Side-chain swaps in a minibinder against a nucleotidyltransferase domain protein

The target was a polymerase beta nucleotidyltransferase domain-containing protein from Actinomycetota.

Target sequence: MTDVATRTTEAIEALQRRGAVFAYLHGSRATGTARPTSDIDIAAYFGGRAPQAFEILLPSGVDLLVLDDAPLEIAGRIALHGSLLFETDREARVVWEATTRKIYLDELPRINRAHREFTDAVRHGR

Starting binder sequence: MSEAELRAAHKVISRKFLAPWERVKALAQGGDPVALDAAIYQTFVKGHVFGELINRFEKVGIEFTPEQQRYVDAYEEMRRAQ

The predicted pose of the binder on its target:
């Protein structure tokens, strides 16, 4: 059974081999709420013709999100709160992060409204 | 991917889809708002990450349980609201 640090390092190497420009840790391990069995949530940006997440072989327990086509709510939260794992092009990462944060914060009232509507639907048995 | 690989993936992915969804259902009944927001985020992330495989499951005739179908429907509605 391979530990979290080793699986994360192997994932980083695999992503870099596939041309990832930068990647973030997100989810419970980025917020410090992870349990030993929690997934390792990694989000990666490819900057060109991005692969589908399932096309990249990664260590067990690593879930990949491709940032290139991620919905704004996901990308924005990662741009604000994700922990940078690596970057091979710092300018590309800074531009993506700043641009994504700006758009996300501008759209946040609509996103919050959508969350309330989703929660209300769940509460009423949908 | 072969049909056998898709069936194996379906079992794993179904668990990953349902866990945060179950948290959303529980927390929507008056749970901690911060925890609810985190569970909604994870539901959206897992649905986005694995959504392409859902289409492949349909093509080989892998059926969803009613609970899995409710998750798929809720995810699609939330995605459309974006």
């Amino acid at each position: 059974m391979t530990d979290v640090a080793t699986r994360t390092t192997e994932a980083i190497e695999a992503l870099q081999r596939r041309g990832a420009v930068f990647a973030y840790l997100h989810g419970s391990r980025a917020t410090g709420t992870a349990r030993p069995t929690s997934d390792i949530d990694i989000a990666a940006y490819f900057g060109g013709r991005a692969p589908q997440a399932f096309e990249i072989l990664l260590p067990s327990g690593v879930d990949l999100l491709v940032l290139d086509d991620a919905p704004l709510e996901i990308a924005g939260r990662i741009a604000l709160h994700g922990s940078l794992l690596f970057e091979t092009d710092r300018e590309a990462r800074v531009v993506w992060e700043a641009t994504t944060r700006k758009i996300y914060l501008d759209e946040l009232p609509r996103i919050n409204r959508a969350h309330r509507e989703f929660t209300d639907a769940v509460r009423h048995g949908r | 991917m072969s049909e056998a690989e898709l069936r194996a993936a379906h079992k794993v992915i179904s668990r990953k889809f349902l866990a945060p969804w179950e948290r959303v259902k529980a927390l929507a009944q008056g749970g901690d708002p911060v925890a609810l927001d985190a569970a909604i985020y994870q539901t959206f992330v897992k649905g986005h990450v694995f959504g392409e495989l859902i289409n492949r499951f349909e093509k080989v005739g892998i059926e969803f349980t009613p609970e899995q179908q409710r998750y798929v429907d809720a995810y699609e509605e939330m995605r459309r609201a974006q």

All structures and binding effects described here were computed, not measured.

The first variant swapped L to Q at position 36 and F to I at position 44, both in binder helix 2. L36 had grazed target T119, while F44 had rested against target E73 and I74. It ranked about level with the starting design, which remained the template, the design to be edited until something outranked it. Q36 brushed target R123 and I44 kept both of the ring's partners, although binder V24 lost target V122. An aromatic ring at 44 seemed dispensable.

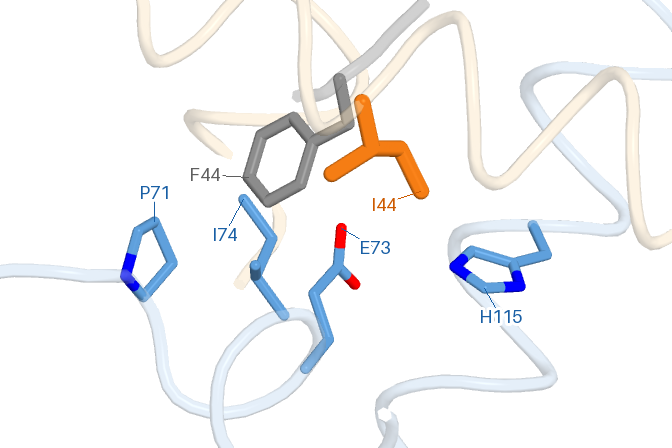
F to I at binder position 44, with the old side chain gray, the new one orange and target P71, E73, I74 and H115 blue. Throughout, dashed lines are the polar contacts of just the one model drawn; a bond that most other predictions lack is treated as absent in the text.

Next came Y to W at position 41 and Q to N at position 42, also in helix 2. Y41 had hydrogen-bonded to target H26 and nestled against H26, I74 and R77; Q42 had skimmed target G27, S28 and D41. The ranking hardly moved. W41 kept only R77, N42 had no stable partner, and binder K25 and V45 lost target V122 and H26, respectively. The larger ring may have made up for some lost packing.

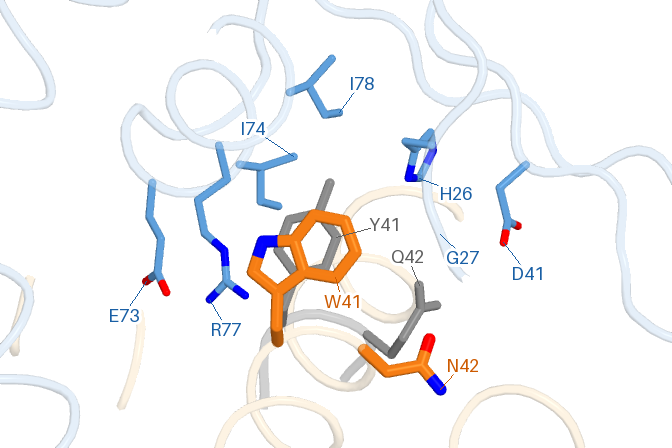
Y to W at 41 and Q to N at 42, with target residues including H26, D41, I74 and R77.

Another helix 2 pair was D to F at position 37 and R to Y at position 56. D37 had formed a salt bridge with target R77, and R56 had lain against target F54. This variant ranked lower and could not be placed reliably on the target. Removing a polar partner for R77 was a plausible cause, though neither swap was tested alone.

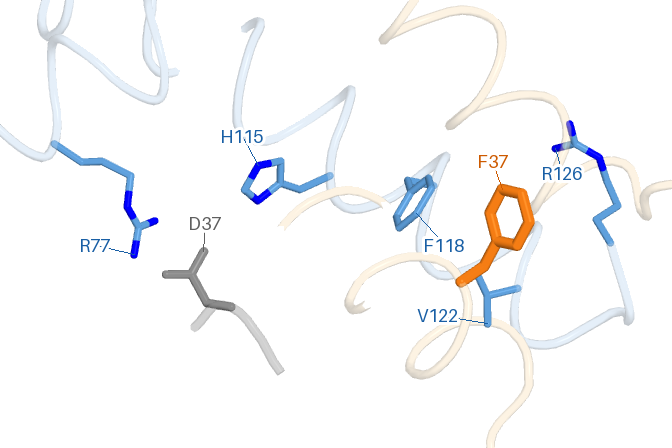
D to F at 37, overlaid on the template's pose, with target R77, H115 and F118.

At the binder's C-terminal tip, Q to P at position 82 replaced a residue that had hydrogen-bonded to target E73. The result ranked about the same. Proline made only glancing contact with target R110 and E117, so the original bond, made from a presumably mobile chain end, probably contributed little.

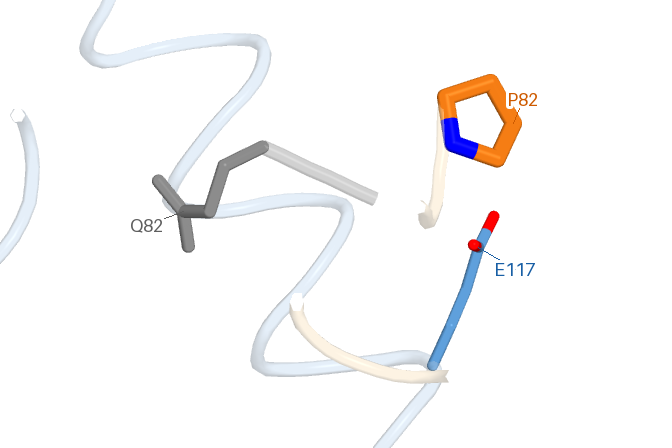
Q to P at 82 beside target E117, with the old binder overlaid on the new pose.

Q to R at position 42 changed the helix 2 residue lying lightly against target G27, S28 and D41. It ranked neither appreciably higher nor lower. Arginine stayed just as peripheral, forming no salt bridge with D41, and target H26 lost its hydrogen bond to binder Y41 and its packing with V45. A nearby opposite charge was apparently not enough to create a useful pair.

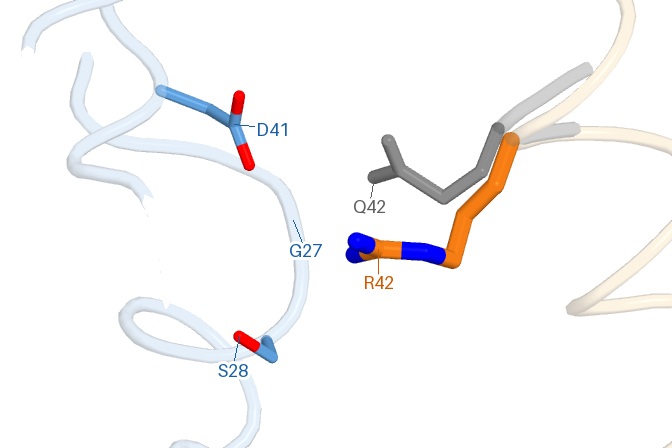
Q to R at 42, with target G27, S28 and D41.

I to Q at position 40 was then combined with Y to W at position 41. In helix 2, I40 had packed against target H115 and F118, and Y41 against target H26, I74 and R77. The pair ranked lower, with no dependable bound model. Since W41 had been tolerated earlier, suspicion fell on glutamine failing to preserve the packing at 40, though the combination could also have been responsible.

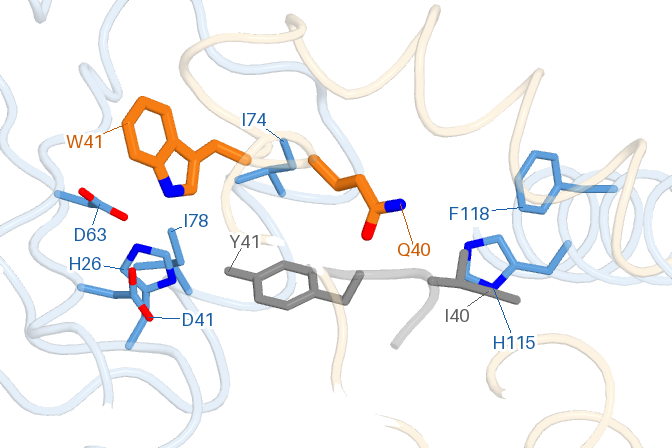
I to Q at 40 and Y to W at 41, overlaid on the template's pose, with target H26, I74, H115 and F118.

Late in helix 2, R to L at position 56 replaced the arginine leaning on target F54. The variant ranked on a par with the template. Leucine found no lasting contact, and binder L53 also came away from F54, suggesting that these contacts added little in this template.

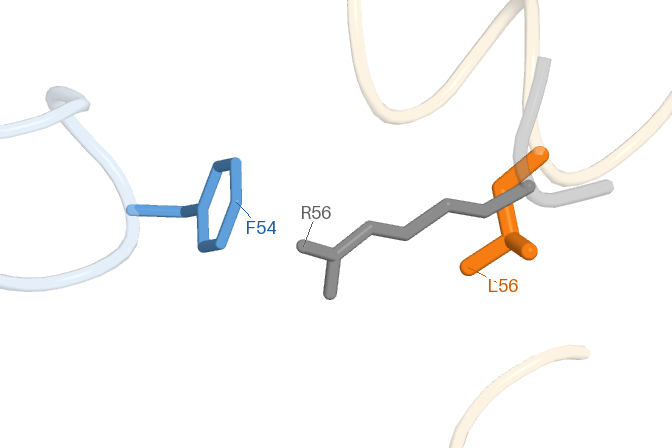
R to L at 56, with target F54.

The following variant carried Y to R at position 41 and H to L at position 48. Y41 had sat among target H26, I74 and R77, while H48, two turns along helix 2, had covered target A70, P71 and I74. It ranked lower, and its placement was too uncertain to read contacts from. Arginine would have traded a ring for a positive charge near R77, but losing the histidine might have mattered too.

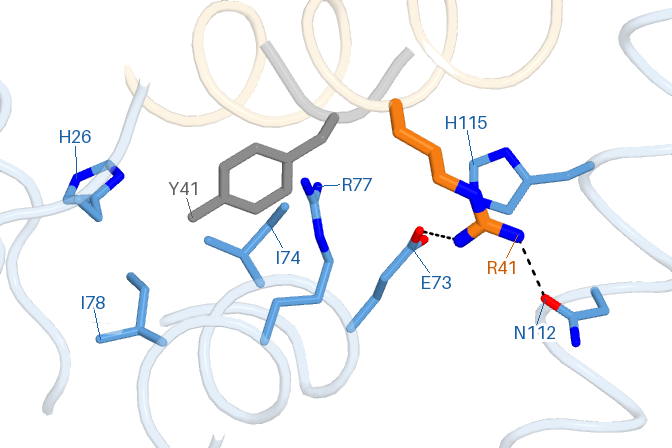
Y to R at 41, with target residues including H26, I74 and R77.

In helix 3, M to T at position 78 shortened a side chain that had rested on target F118. The ranking was essentially unchanged. Threonine only grazed target A114 and F118, so the methionine's reach appeared unnecessary, perhaps because binder W21 and I40 also covered F118.

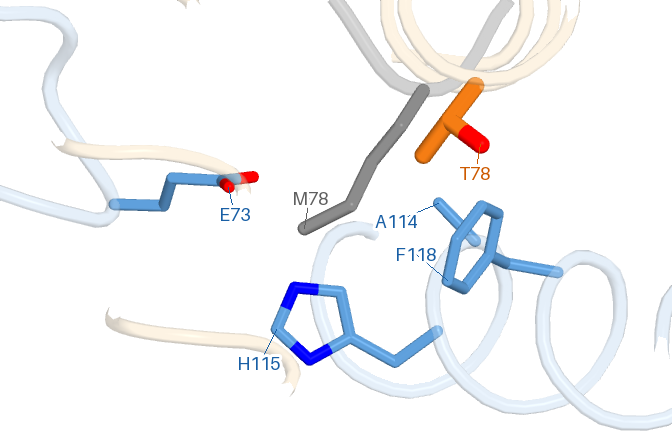
M to T at 78, with target E73, A114, H115 and F118.

F to W at position 50 enlarged a helix 2 residue with no consistent target contact. This ranked about even with the template. Tryptophan found no partner either, and a new backbone hydrogen bond between binder A81 and target R110 brought no evident benefit.

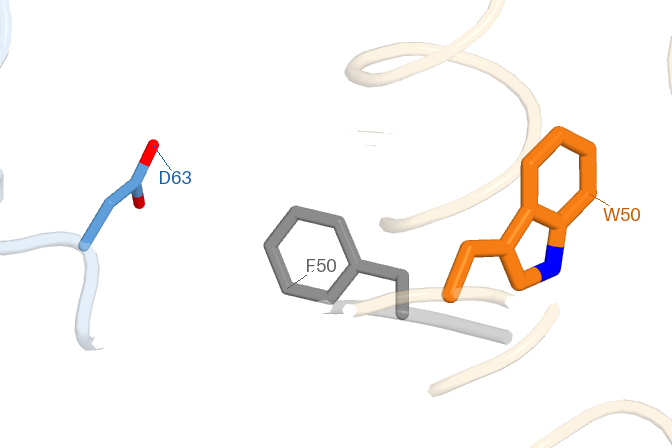
F to W at 50, with target D63.

D to N at position 37, in helix 2, came with E to D at position 77, in helix 3. The old residues had formed salt bridges with target R77 and R126, respectively. The variant held roughly the same rank. N37 hydrogen-bonded to R77 and binder D77 kept the bridge to R126, although binder A28 lost its packing on target V122. A neutral polar partner for R77 therefore seemed sufficient.

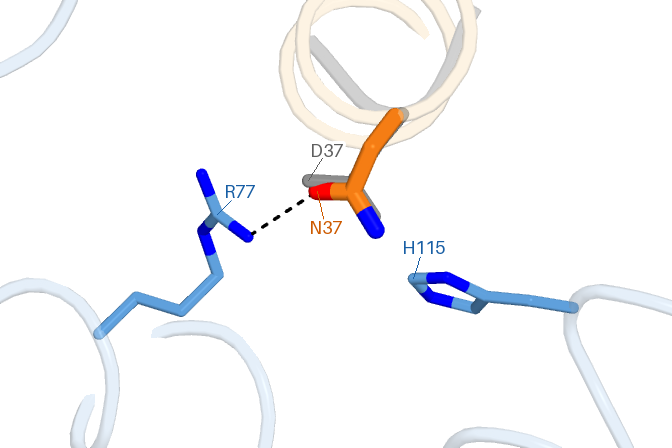
D to N at 37, with target R77 and H115.

D to L at position 37 was paired with F to H at position 50, changing both the helix 2 partner of target R77 and a residue without steady contacts. The design ranked lower and yielded no trustworthy pose. Leucine, like phenylalanine, cannot hydrogen-bond to arginine through its side chain, which would explain why both fared worse than asparagine. Each came with a second swap, however, so this remained an inference.

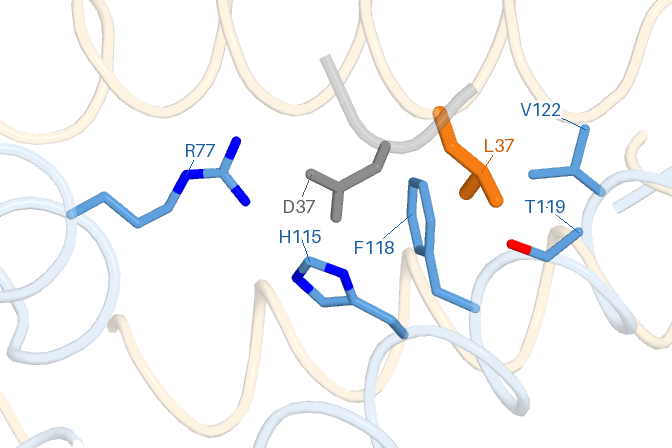
D to L at 37, overlaid on the template's pose, with target R77, H115 and F118.

Two acids became amides in the next variant: E to Q at position 22 in helix 1 and E to Q at position 52 in helix 2. E22 had lacked a regular partner, and binder E52 had just reached the target's own Q52. This variant ranked higher and became the template. Binder Q52 hydrogen-bonded to target D69, binder H48 gained a bond to the D69 backbone, and Q22 still had no partner. Replacing a negative charge with a hydrogen-bond donor near an aspartate was the likeliest explanation, though the swaps were not separated.

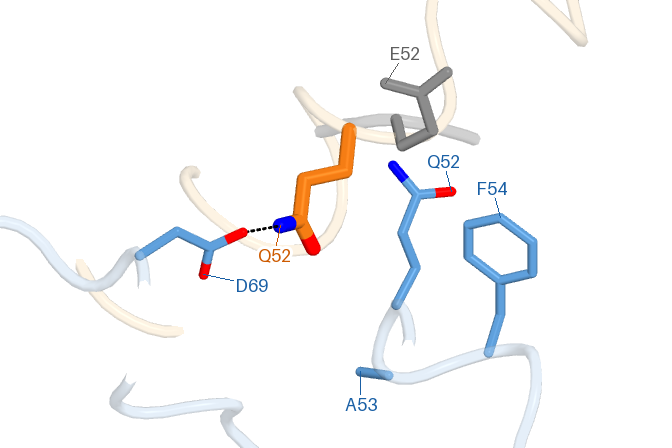
E to Q at binder position 52, with target Q52, A53, F54 and D69.

On that template, Y to D at position 41 in helix 2 was tried with A to M at position 74 in helix 3. Y41 had engaged target H26, I74 and R77, and binder A74 had sat against target F118. The variant ranked far lower, leaving no reliable picture of the complex. Aspartate probably could not fill the tyrosine's space and would be costly to bury beside I74; methionine may also have crowded F118.

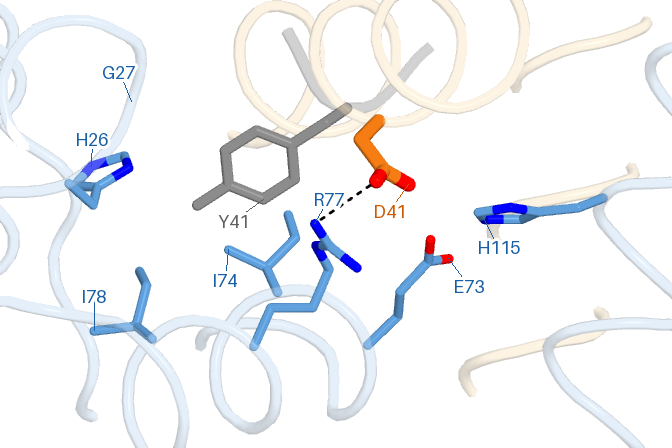
Y to D at binder position 41, with target residues including H26, E73, I74 and R77.

A to V at position 28 in helix 1 and A to L at position 81 in helix 3 enlarged two alanines. A28 had touched target V122 and made a backbone hydrogen bond to R123, while A81 had scarcely reached target A114. The pair ranked higher, and both swaps entered the template. V28 kept the bond and packed against target T119, V122 and R123; L81 settled against target A114, E117 and F118. Either or both may have helped by burying more surface along this stretch of the target.

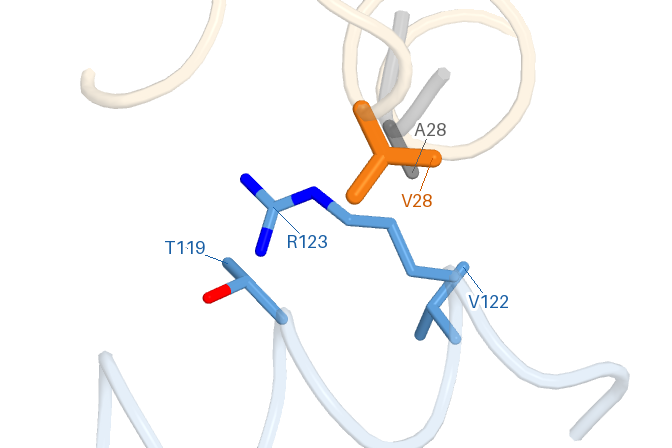
A to V at 28, with target T119, V122 and R123.

H to F at position 10 altered a helix 1 residue that had made no persistent target contact. This single swap ranked far higher and was carried forward. F10 had no steady partner either, but binder M1, L6 and F44 gained packing with target E55, F54 and F118, respectively. Meanwhile, binder V28, F44 and A74 lost packing with target T119, P71 and F118, respectively. Phenylalanine may have changed how the binder's helices sat together, but its own contacts did not explain the gain.

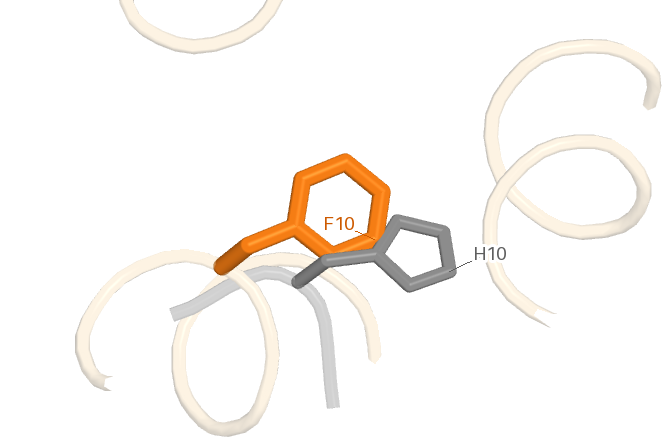
H to F at 10, with no target residue near enough to draw.

Back in helix 2, I to R at position 40 accompanied H to F at position 48. I40 had lain against target H115 and F118; H48 had hydrogen-bonded to target D69 and covered D69, A70 and P71. The ranking stayed about level, so neither swap was kept. R40 preserved the packing and hydrogen-bonded to H115, but brought its positive charge near target R77. F48 lost the hydrogen bonds while extending its packing to target L65. Gains and costs may have cancelled.

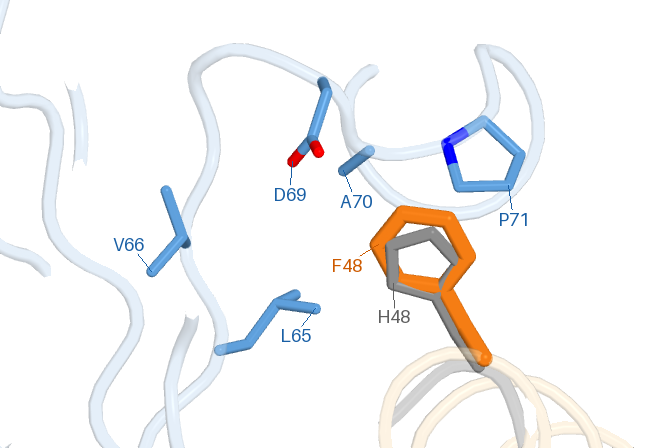
H to F at 48, with target L65, V66, D69, A70 and P71.

K to I at position 16 replaced a helix 1 lysine that had both packed against target D63 and formed a salt bridge with it. The variant ranked alongside the template and was not adopted. Isoleucine retained the packing, and binder V45 gained contact with target L65. The bridge seemed expendable, possibly because binder K46 could also pair with D63.

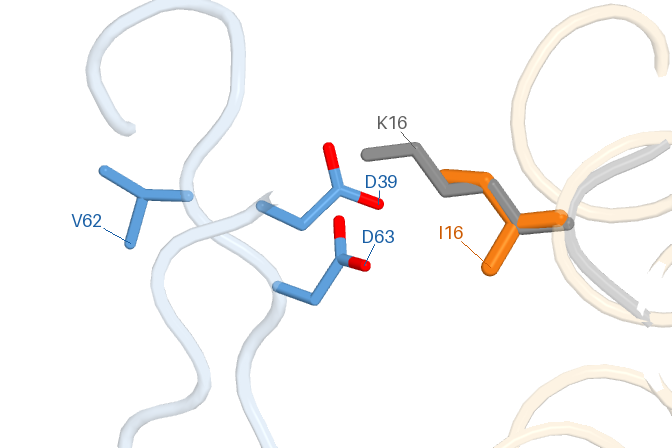
K to I at 16, with target D39, V62 and D63.

The best design overall combined H to F at position 10, E to Q at positions 22 and 52, A to V at position 28 and A to L at position 81. It ranked far higher than the start in predicted binding, and its interface was modelled with confidence.

Final binder sequence: MSEAELRAAFKVISRKFLAPWQRVKALVQGGDPVALDAAIYQTFVKGHVFGQLINRFEKVGIEFTPEQQRYVDAYEEMRRLQ

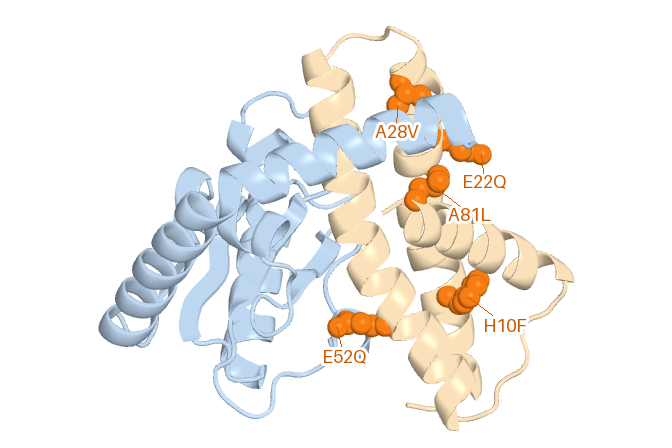
The whole final complex, with the target pale blue, the binder pale orange and side chains that differ from the start as orange spheres.

Taken together, the predictions favored an interface built around binder helix 2. They favored an aromatic residue at 41, where tyrosine met target H26, I74 and R77, and a hydrogen-bond acceptor, D or N, at 37 facing R77. Position 40 appeared to need a side chain able to pack against target H115 and F118, while either F or I served at 44. Near target D69, the best design used the hydrogen-bond donors H48 and Q52, although a variant with F48 held its rank. Binder W21 on target F118 and V122, and binder K46 between target D41 and D63, were never varied, so their importance went untested.

Around that center, the predictions favored the larger hydrophobic pair V28 and L81 along the target helix bearing F118 and V122, and strongly favored phenylalanine at 10, outside the direct interface. Positions 16, 42, 56, 78 and 82 each tolerated a single swap. The choices to avoid, all inferred from paired swaps, were a nonpolar residue at 37, a charged one at 41, and glutamine at 40 alongside tryptophan at 41.